A tryptophan stands in a loop just beyond a short strand of the target, a VRR-NUC domain-containing protein, with helices and charged loops nearby. The binder designed against this surface is a nanobody of 112 residues.

Target sequence: MKETTLEKYLVKEITKLNGLCLKWVAPGTRGVPDRIIIMPEGKTYFVEMKQEKGKLHPLQKYVHRQFENRDHRVYVLWNKEQVNTFIRMVGGTFGD

Starting nanobody: EVQLVESGGGLVQAGGSLRLSCVASGINVRFYDLAWYRQPPGNERDWVATILDDATKYADSVKGRFTVSRDNAKNTLYLQMNSLEPEDTATYYCWDDYNRIWGQGTLVTVSS

Backbone model:
Amino acid sequence: MKETTLEKYLVKEITKLNGLCLKWVAPGTRGVPDRIIIMPEGKTYFVEMKQEKGKLHPLQKYVHRQFENRDHRVYVLWNKEQVNTFIRMVGGTFGD
Amino acid sequence: EVQLVESGGGLVQAGGSLRLSCVASGINVRFYDLAWYRQPPGNERDWVATILDDATKYADSVKGRFTVSRDNAKNTLYLQMNSLEPEDTATYYCWDDYNRIWGQGTLVTVSS
Repeated sequence: MKETTLEKYLVKEITKLNGLCLKWVAPGTRGVPDRIIIMPEGKTYFVEMKQEKGKLHPLQKYVHRQFENRDHRVYVLWNKEQVNTFIRMVGGTFGD
Repeated sequence: EVQLVESGGGLVQAGGSLRLSCVASGINVRFYDLAWYRQPPGNERDWVATILDDATKYADSVKGRFTVSRDNAKNTLYLQMNSLEPEDTATYYCWDDYNRIWGQGTLVTVSS
């Protein structure tokens, strides 16, 4: 599945859960995650979308480490199964 | 450099229990989806269990018998294996999906 198709699917499913799946930029800082996800009850997630055979660029890995150093995880989603798992986790149905 | 080192394998009788460990270095395990796979002799690697944040998921063949967990302070992933069967005989591997890295594996042999 192409990365853009997978990203559109994520946006649609997050919207169904009353969340916002926003594309964002940080001027002057390359390599930030593709999406910031704002869920009810004050929950925030950062997501990087990748085609299954793609690679994380070293700059992306560096930025992800900067997020981790401040206790913010970046979720990397490579395929639809992973997107579905993520959606179940943020919607409170993971493990069913 | 990211490394995963499995341990805790050995010979155990059917019906027994064993706990495997996967010690990580170069990553903080709390931020990553880590998984256990196993490779039976002469076969391909099969998925066993995954931990995502605090949620867990299991292959049908091990559900109810195996428990995956992690200890963030020790940077370690565990696989508690109960009610072991001869069909559980395999080399067990830890997998880091973010870095696409396998550990070296630990052998579990379940005798009847």

Every complex here is a model, and every binding outcome is a prediction drawn from it rather than a measurement. Residues are numbered sequentially along each chain, not by an antibody scheme. Each round alters the parent sequence, meaning the best design so far. At the outset, the nanobody has no reliable modeled position on the target.

Round 1 makes the change F31->Y in CDR1, and the result is a poorer predicted binder. The change adds only a hydroxyl to the ring, but neither version docks convincingly, so no contact can explain the difference. F31 stays.

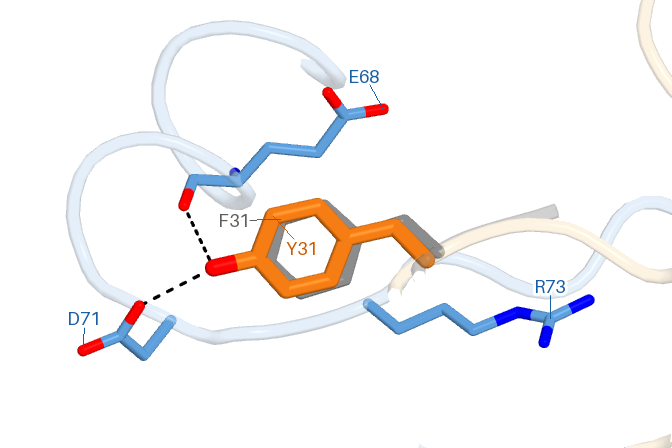
F31->Y near target E68, D71 and R73, with the old side chain gray, the new one orange and target residues blue. Throughout, dashed lines are the polar contacts of just the one model drawn; the description keeps to bonds found in a majority of the models.

Round 2 combines D33->N in CDR1 with A55->S in CDR2, and the pair is predicted to be neutral. One removes a negative charge and the other adds a small polar group. The binder's placement remains uncertain, and neither is kept.

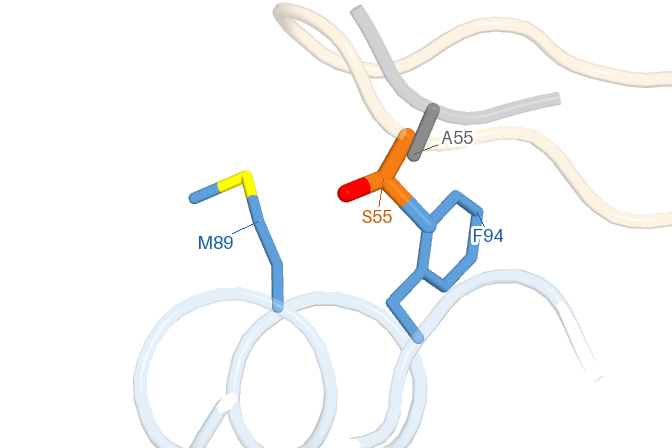
A55->S with target M89 and F94.

In round 3, F31->E is predicted to be deleterious. An aromatic ring gives way to a flexible acid, but with no trustworthy complex on either side, the structural cause is unknown. The starting design remains the parent sequence.

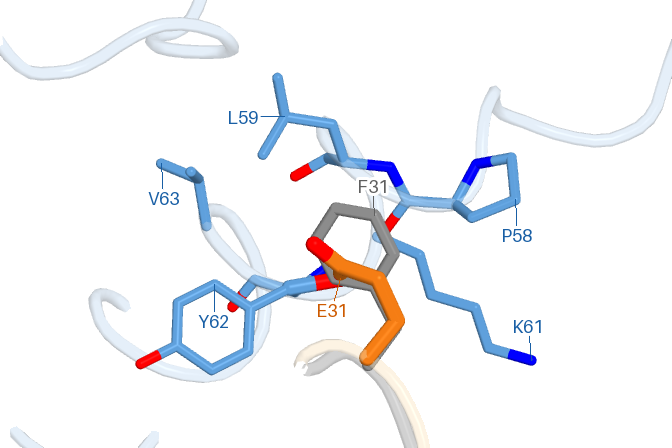
F31->E, with the old binder laid onto the new pose, near target P58, L59, K61, Y62 and V63.

Round 4 pairs L52->I in CDR2 with D97->N in CDR3, and the predicted effect is positive. A well-defined complex now appears. Binder I52 rests against the hydrophobic target residues M89 and F94. Binder N97 hydrogen-bonds to target Q82, while its backbone bonds to target W78. The branched isoleucine may fit its patch better, and an amide can donate hydrogen bonds where aspartate only accepts them, but the two contributions cannot be separated. Both enter the parent sequence.

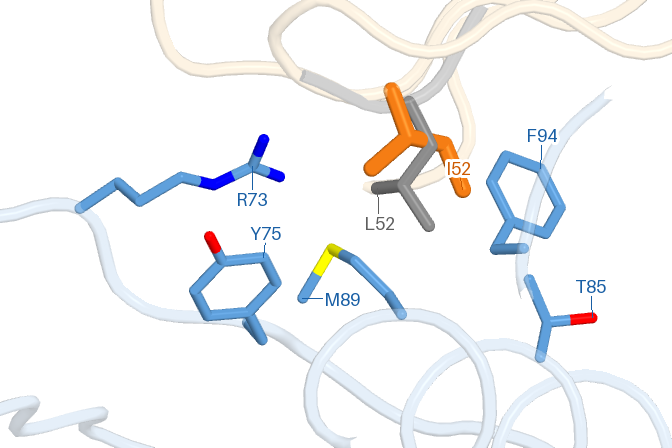
L52->I among target R73, Y75, T85, M89 and F94.

Round 5 tries Y98->F in CDR3 and yields a much poorer predicted binder. In the parent sequence, Y98 lies against target L56, H64 and V76 and hydrogen-bonds to H64. Phenylalanine retains the ring and drops only the hydroxyl, yet the binder no longer docks reliably. I infer that the polar link to the histidine helps fix the ring in this otherwise greasy spot. Y98 stays.

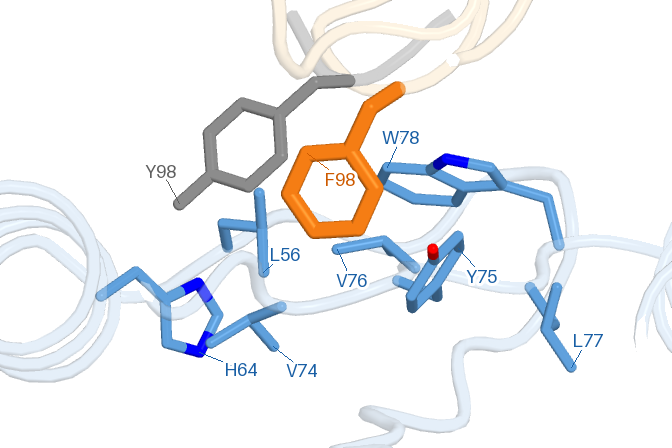
Y98->F, laid onto the earlier design's pose, with target L56, H64 and V74 through W78.

Round 6 returns to F31->Y, which is now predicted to be beneficial. Binder F31 already sits against target E68, D71 and R73, with a backbone hydrogen bond to R73. Tyrosine preserves all of this and adds hydrogen bonds to D71 and the backbone of E68. The contrast with round 1 suggests that the hydroxyl pays only once the rest of the binder holds it beside its partners. Y31 is carried forward.

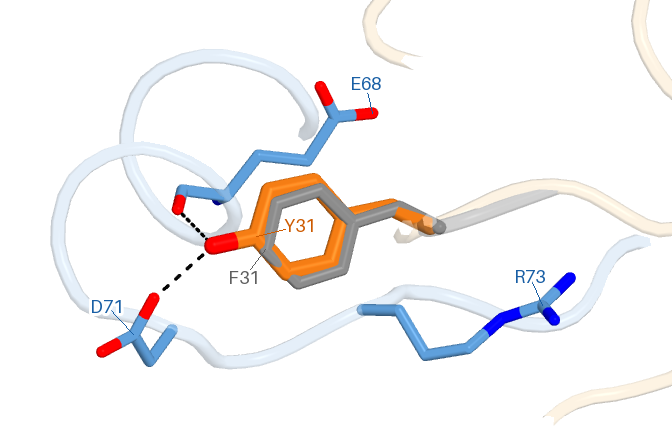
F31->Y beside target E68, D71 and R73.

Round 7 introduces Y31->A and I52->P, with a strongly negative predicted effect. The complex loses its defined arrangement. Alanine cannot supply the ring or hydroxyl that engaged target E68, D71 and R73. Proline replaces the side chain touching target M89 and F94, and may also distort CDR2 by restricting its backbone. Either could be responsible, and both are discarded.

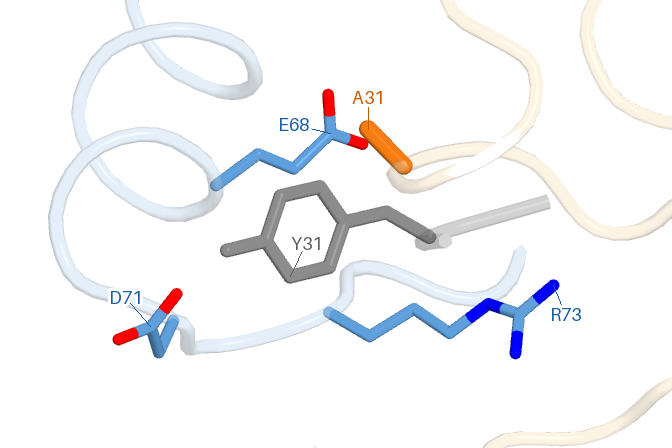
Y31->A with target E68, D71 and R73.

With Y31->F and I52->F, round 8 gives a poorer predicted binder. Binder F31 keeps its backbone bond to target R73 but loses the hydroxyl's bonds and its packing against that arginine. Binder F52 spreads over target Y75, T85, F86 and M89 and leaves F94, while binder T56 and Y58 lose their hydrogen bonds to target D96. The larger ring may displace CDR2, though round 6 shows that losing the hydroxyl could itself account for a decline. Neither change is kept.

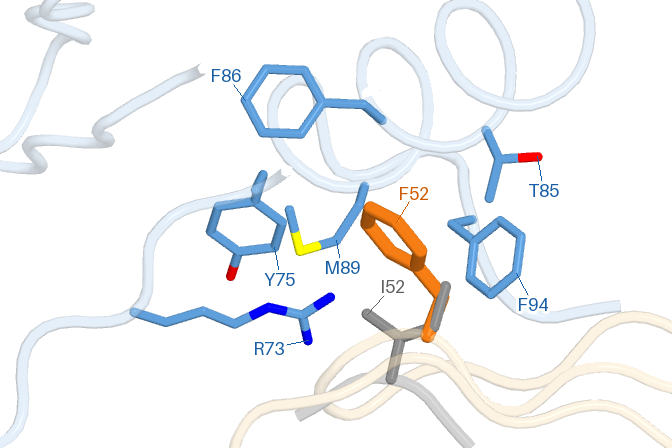
I52->F among target R73, Y75, T85, F86, M89 and F94.

Y32->H, in round 9, is predicted to be beneficial. Binder Y32, in CDR1, leans on target E68 and hydrogen-bonds to it, whereas histidine only grazes E68 and R73. The design thus improves while giving up contact, which the contacts alone do not explain. A smaller ring might let the loop settle more easily. H32 joins the parent sequence.

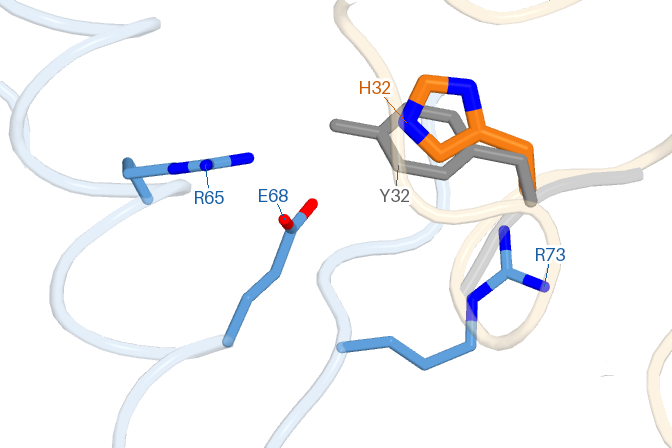
Y32->H near target R65, E68 and R73.

Round 10 makes Y31->E and N97->D, which together are predicted to be severely deleterious. No dependable complex remains. Glutamate puts a negative charge where binder Y31 met the acidic target residues E68 and D71. Binder N97 had been bonding to target Q82, W78 and the backbone of V76, and aspartate cannot donate a hydrogen bond to a backbone carbonyl. Both are plausible liabilities, and the parent sequence stands.

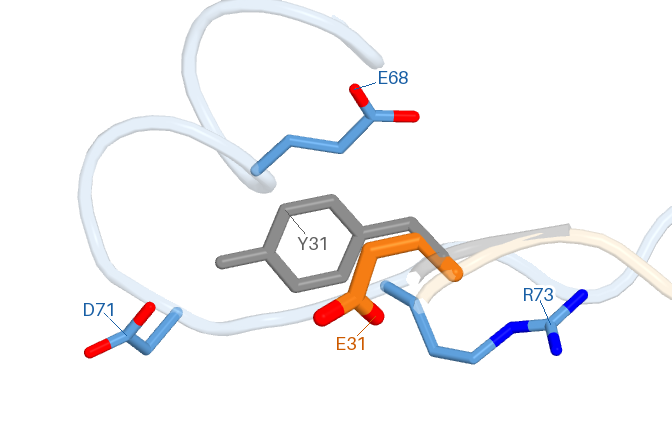
Y31->E, laid onto the earlier design's pose, with target E68, D71 and R73.

Round 11 brings Y31->D and I52->V, and the outcome is a far poorer predicted binder. Docking is again uncertain. Aspartate removes the ring and would face the same target acids, while valine shortens the side chain that reached target M89 and F94. Repulsion and lost packing are both reasonable explanations, but this pair isolates neither. Y31 and I52 are retained.

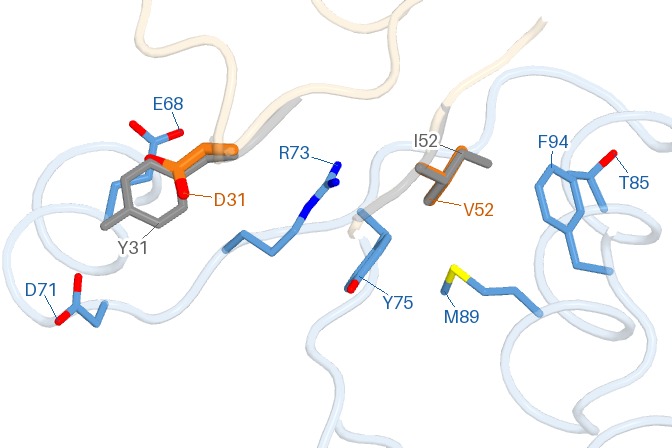
Y31->D and I52->V, laid onto the earlier design's pose, with target E68, D71, R73, Y75, T85, M89 and F94.

For R30->K in round 12, the predicted effect is positive. Binder R30, in CDR1, only brushes target D71, but lysine forms a salt bridge with it. Since the charge is unchanged, the gain probably comes from geometry, with the compact amino group meeting the carboxylate more readily than the broad guanidinium does. K30 is carried forward.

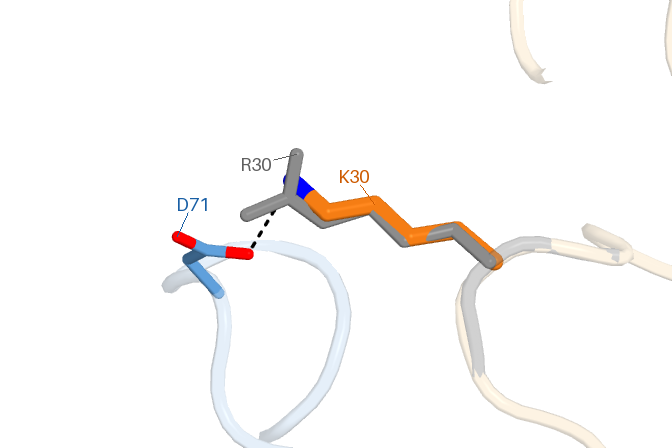
R30->K with target D71.

Round 13 alters CDR3 with N99->W and R100->S, and the predicted effect is strongly negative. The binder loses its settled position. Binder N99 had little contact beyond a glancing one with target K61. Binder R100, however, formed a salt bridge with target E52, bonded to its backbone and lay against target W78. Serine has neither the reach nor the charge for that role, though the bulky tryptophan could also be at fault. Both are dropped.

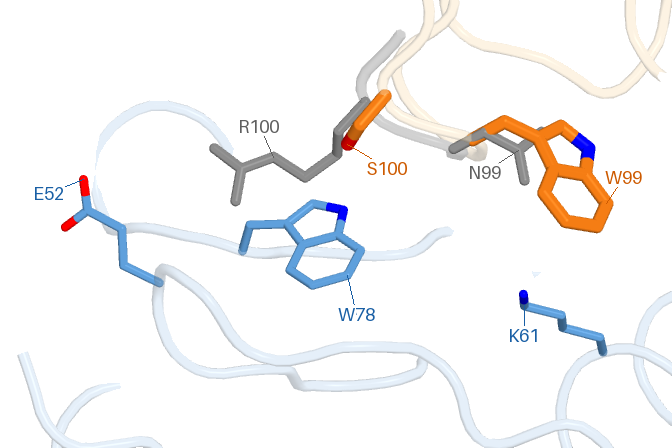
R100->S and N99->W with target E52, K61 and W78.

In round 14, G26->S is predicted to be neutral. Binder G26, at the start of CDR1, has no lasting contact with the target, and serine comes only marginally within reach of target R65. The position seems too peripheral for such a small addition to matter. G26 remains.

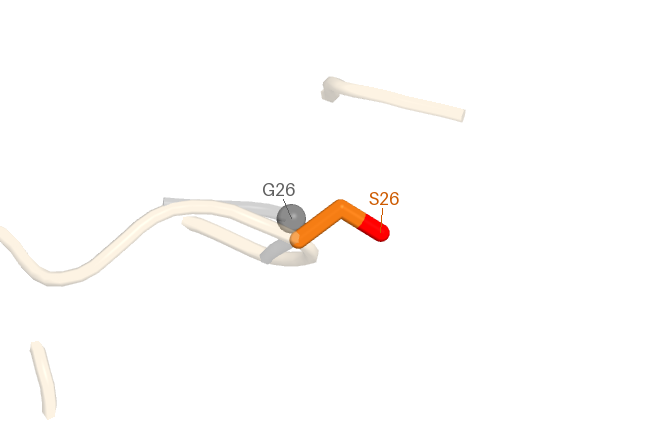
G26->S, with no target residue close enough to be drawn.

Round 15 combines H32->Y with T50->S in CDR2, a pair predicted to be strongly deleterious. Binder Y32 regains its packing against target E68, though not its earlier hydrogen bond, and S50 loses the faint contact that threonine had with target F94. The direction agrees with round 9, but these small contact differences do not explain so large a fall. The threonine methyl might help support the binder's own structure. Neither change is adopted.

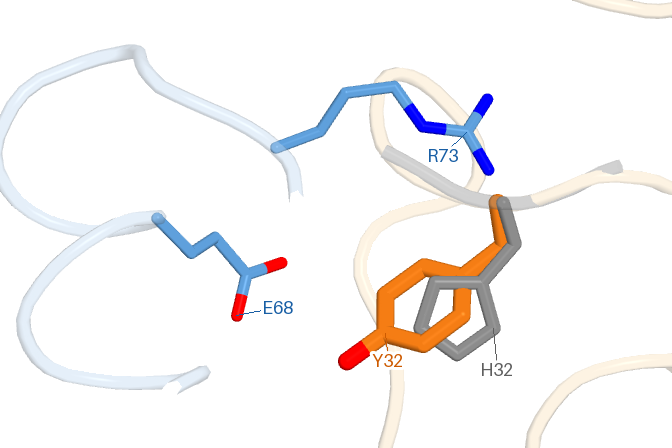
H32->Y beside target E68 and R73.

Round 16 changes CDR2 with A55->W and K57->R, producing a better predicted binder. Both old side chains touched target F94. Binder W55 now lies across target T85, R88 and M89, and binder R57 rests against R88 despite their like charges. Binder I52 gains contact with target Y75, while binder T56 and Y58 let go of target D96. Covering the helix with a broad indole may outweigh those losses, and arginines can stack against one another, but neither change is tested alone. Both enter the parent sequence.

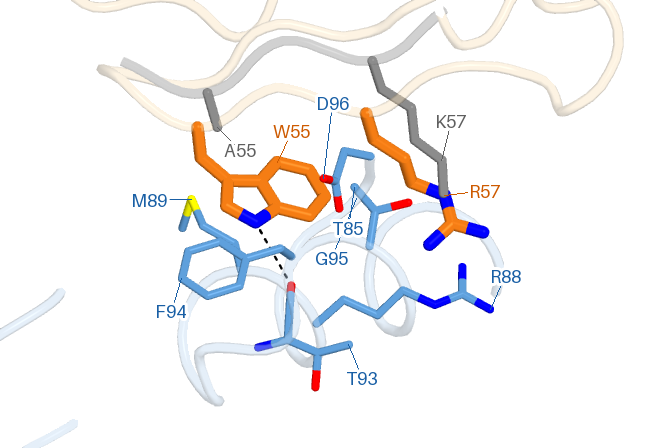
A55->W and K57->R with target T85, R88, M89 and T93 through D96.

Round 17 makes D33->K and Y58->R, and the variant is a poorer predicted binder. Binder R58, in CDR2, gains a salt bridge, packing and a backbone bond with target D96, and binder W55 and T56 also engage that tail. However, binder D33 loses its salt bridge to target R73, and the lysine merely skims target Q82 and T85. Binder Y31 loses its backbone bond to R73, and binder D53 leaves target Y75, packing against R73 instead. Contacts at the tail apparently do not repay the disruption around R73 and Y75. Both changes are rejected.

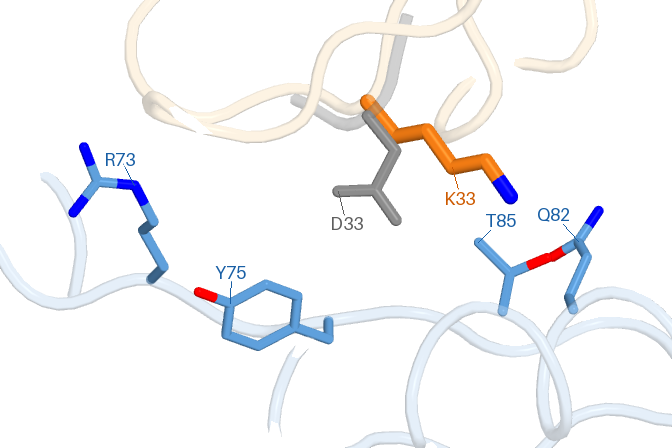
D33->K with target R73, Y75, Q82 and T85.

The best design overall is the one from round 16, a far better predicted binder than the start, with a confidently modeled interface. It carries R30->K, F31->Y, Y32->H, L52->I, A55->W, K57->R and D97->N.

Final nanobody: EVQLVESGGGLVQAGGSLRLSCVASGINVKYHDLAWYRQPPGNERDWVATIIDDWTRYADSVKGRFTVSRDNAKNTLYLQMNSLEPEDTATYYCWDNYNRIWGQGTLVTVSS

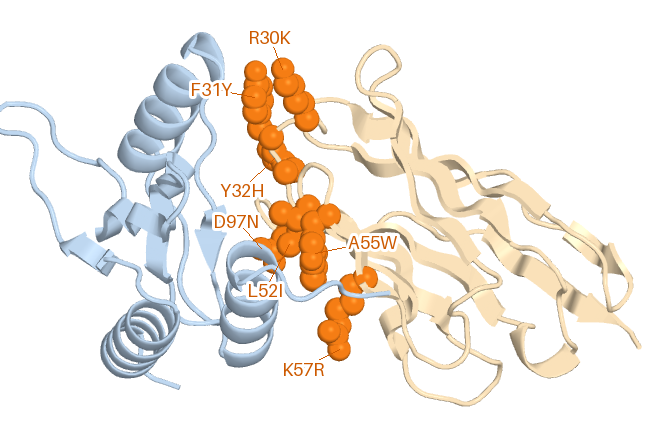
The whole final complex, with the target pale blue, the binder pale orange and side chains that differ from the start as orange spheres.

Against this target, the predictions favor a binder that matches each patch in turn. At the loop holding target E68, D71 and R73, they favor a hydrogen-bonding tyrosine at binder position 31, lysine at 30 for D71, and histidine over tyrosine at 32. Target R73 is met by the acids at binder positions 33 and 53, the latter also bonding to target Y75.

Along target Y75 and the helix carrying T85, R88 and M89, the favored combination is a medium-sized branched hydrophobe, isoleucine, at binder position 52, with tryptophan at 55 and arginine at 57. In CDR3, the predictions favor an amide at 97 for target V76, W78 and Q82, tyrosine with its hydroxyl at 98 for target H64, and a long cation at 100 for target E52 and W78.

They disfavor acids at binder position 31 and loss of the hydroxyl at 31 or 98. With less certainty, because these changes came in pairs, they also argue against resizing residue 52, putting an acid at 97, shortening residue 100, or trading the contacts around target R73 and Y75 for a hold on the target's tail.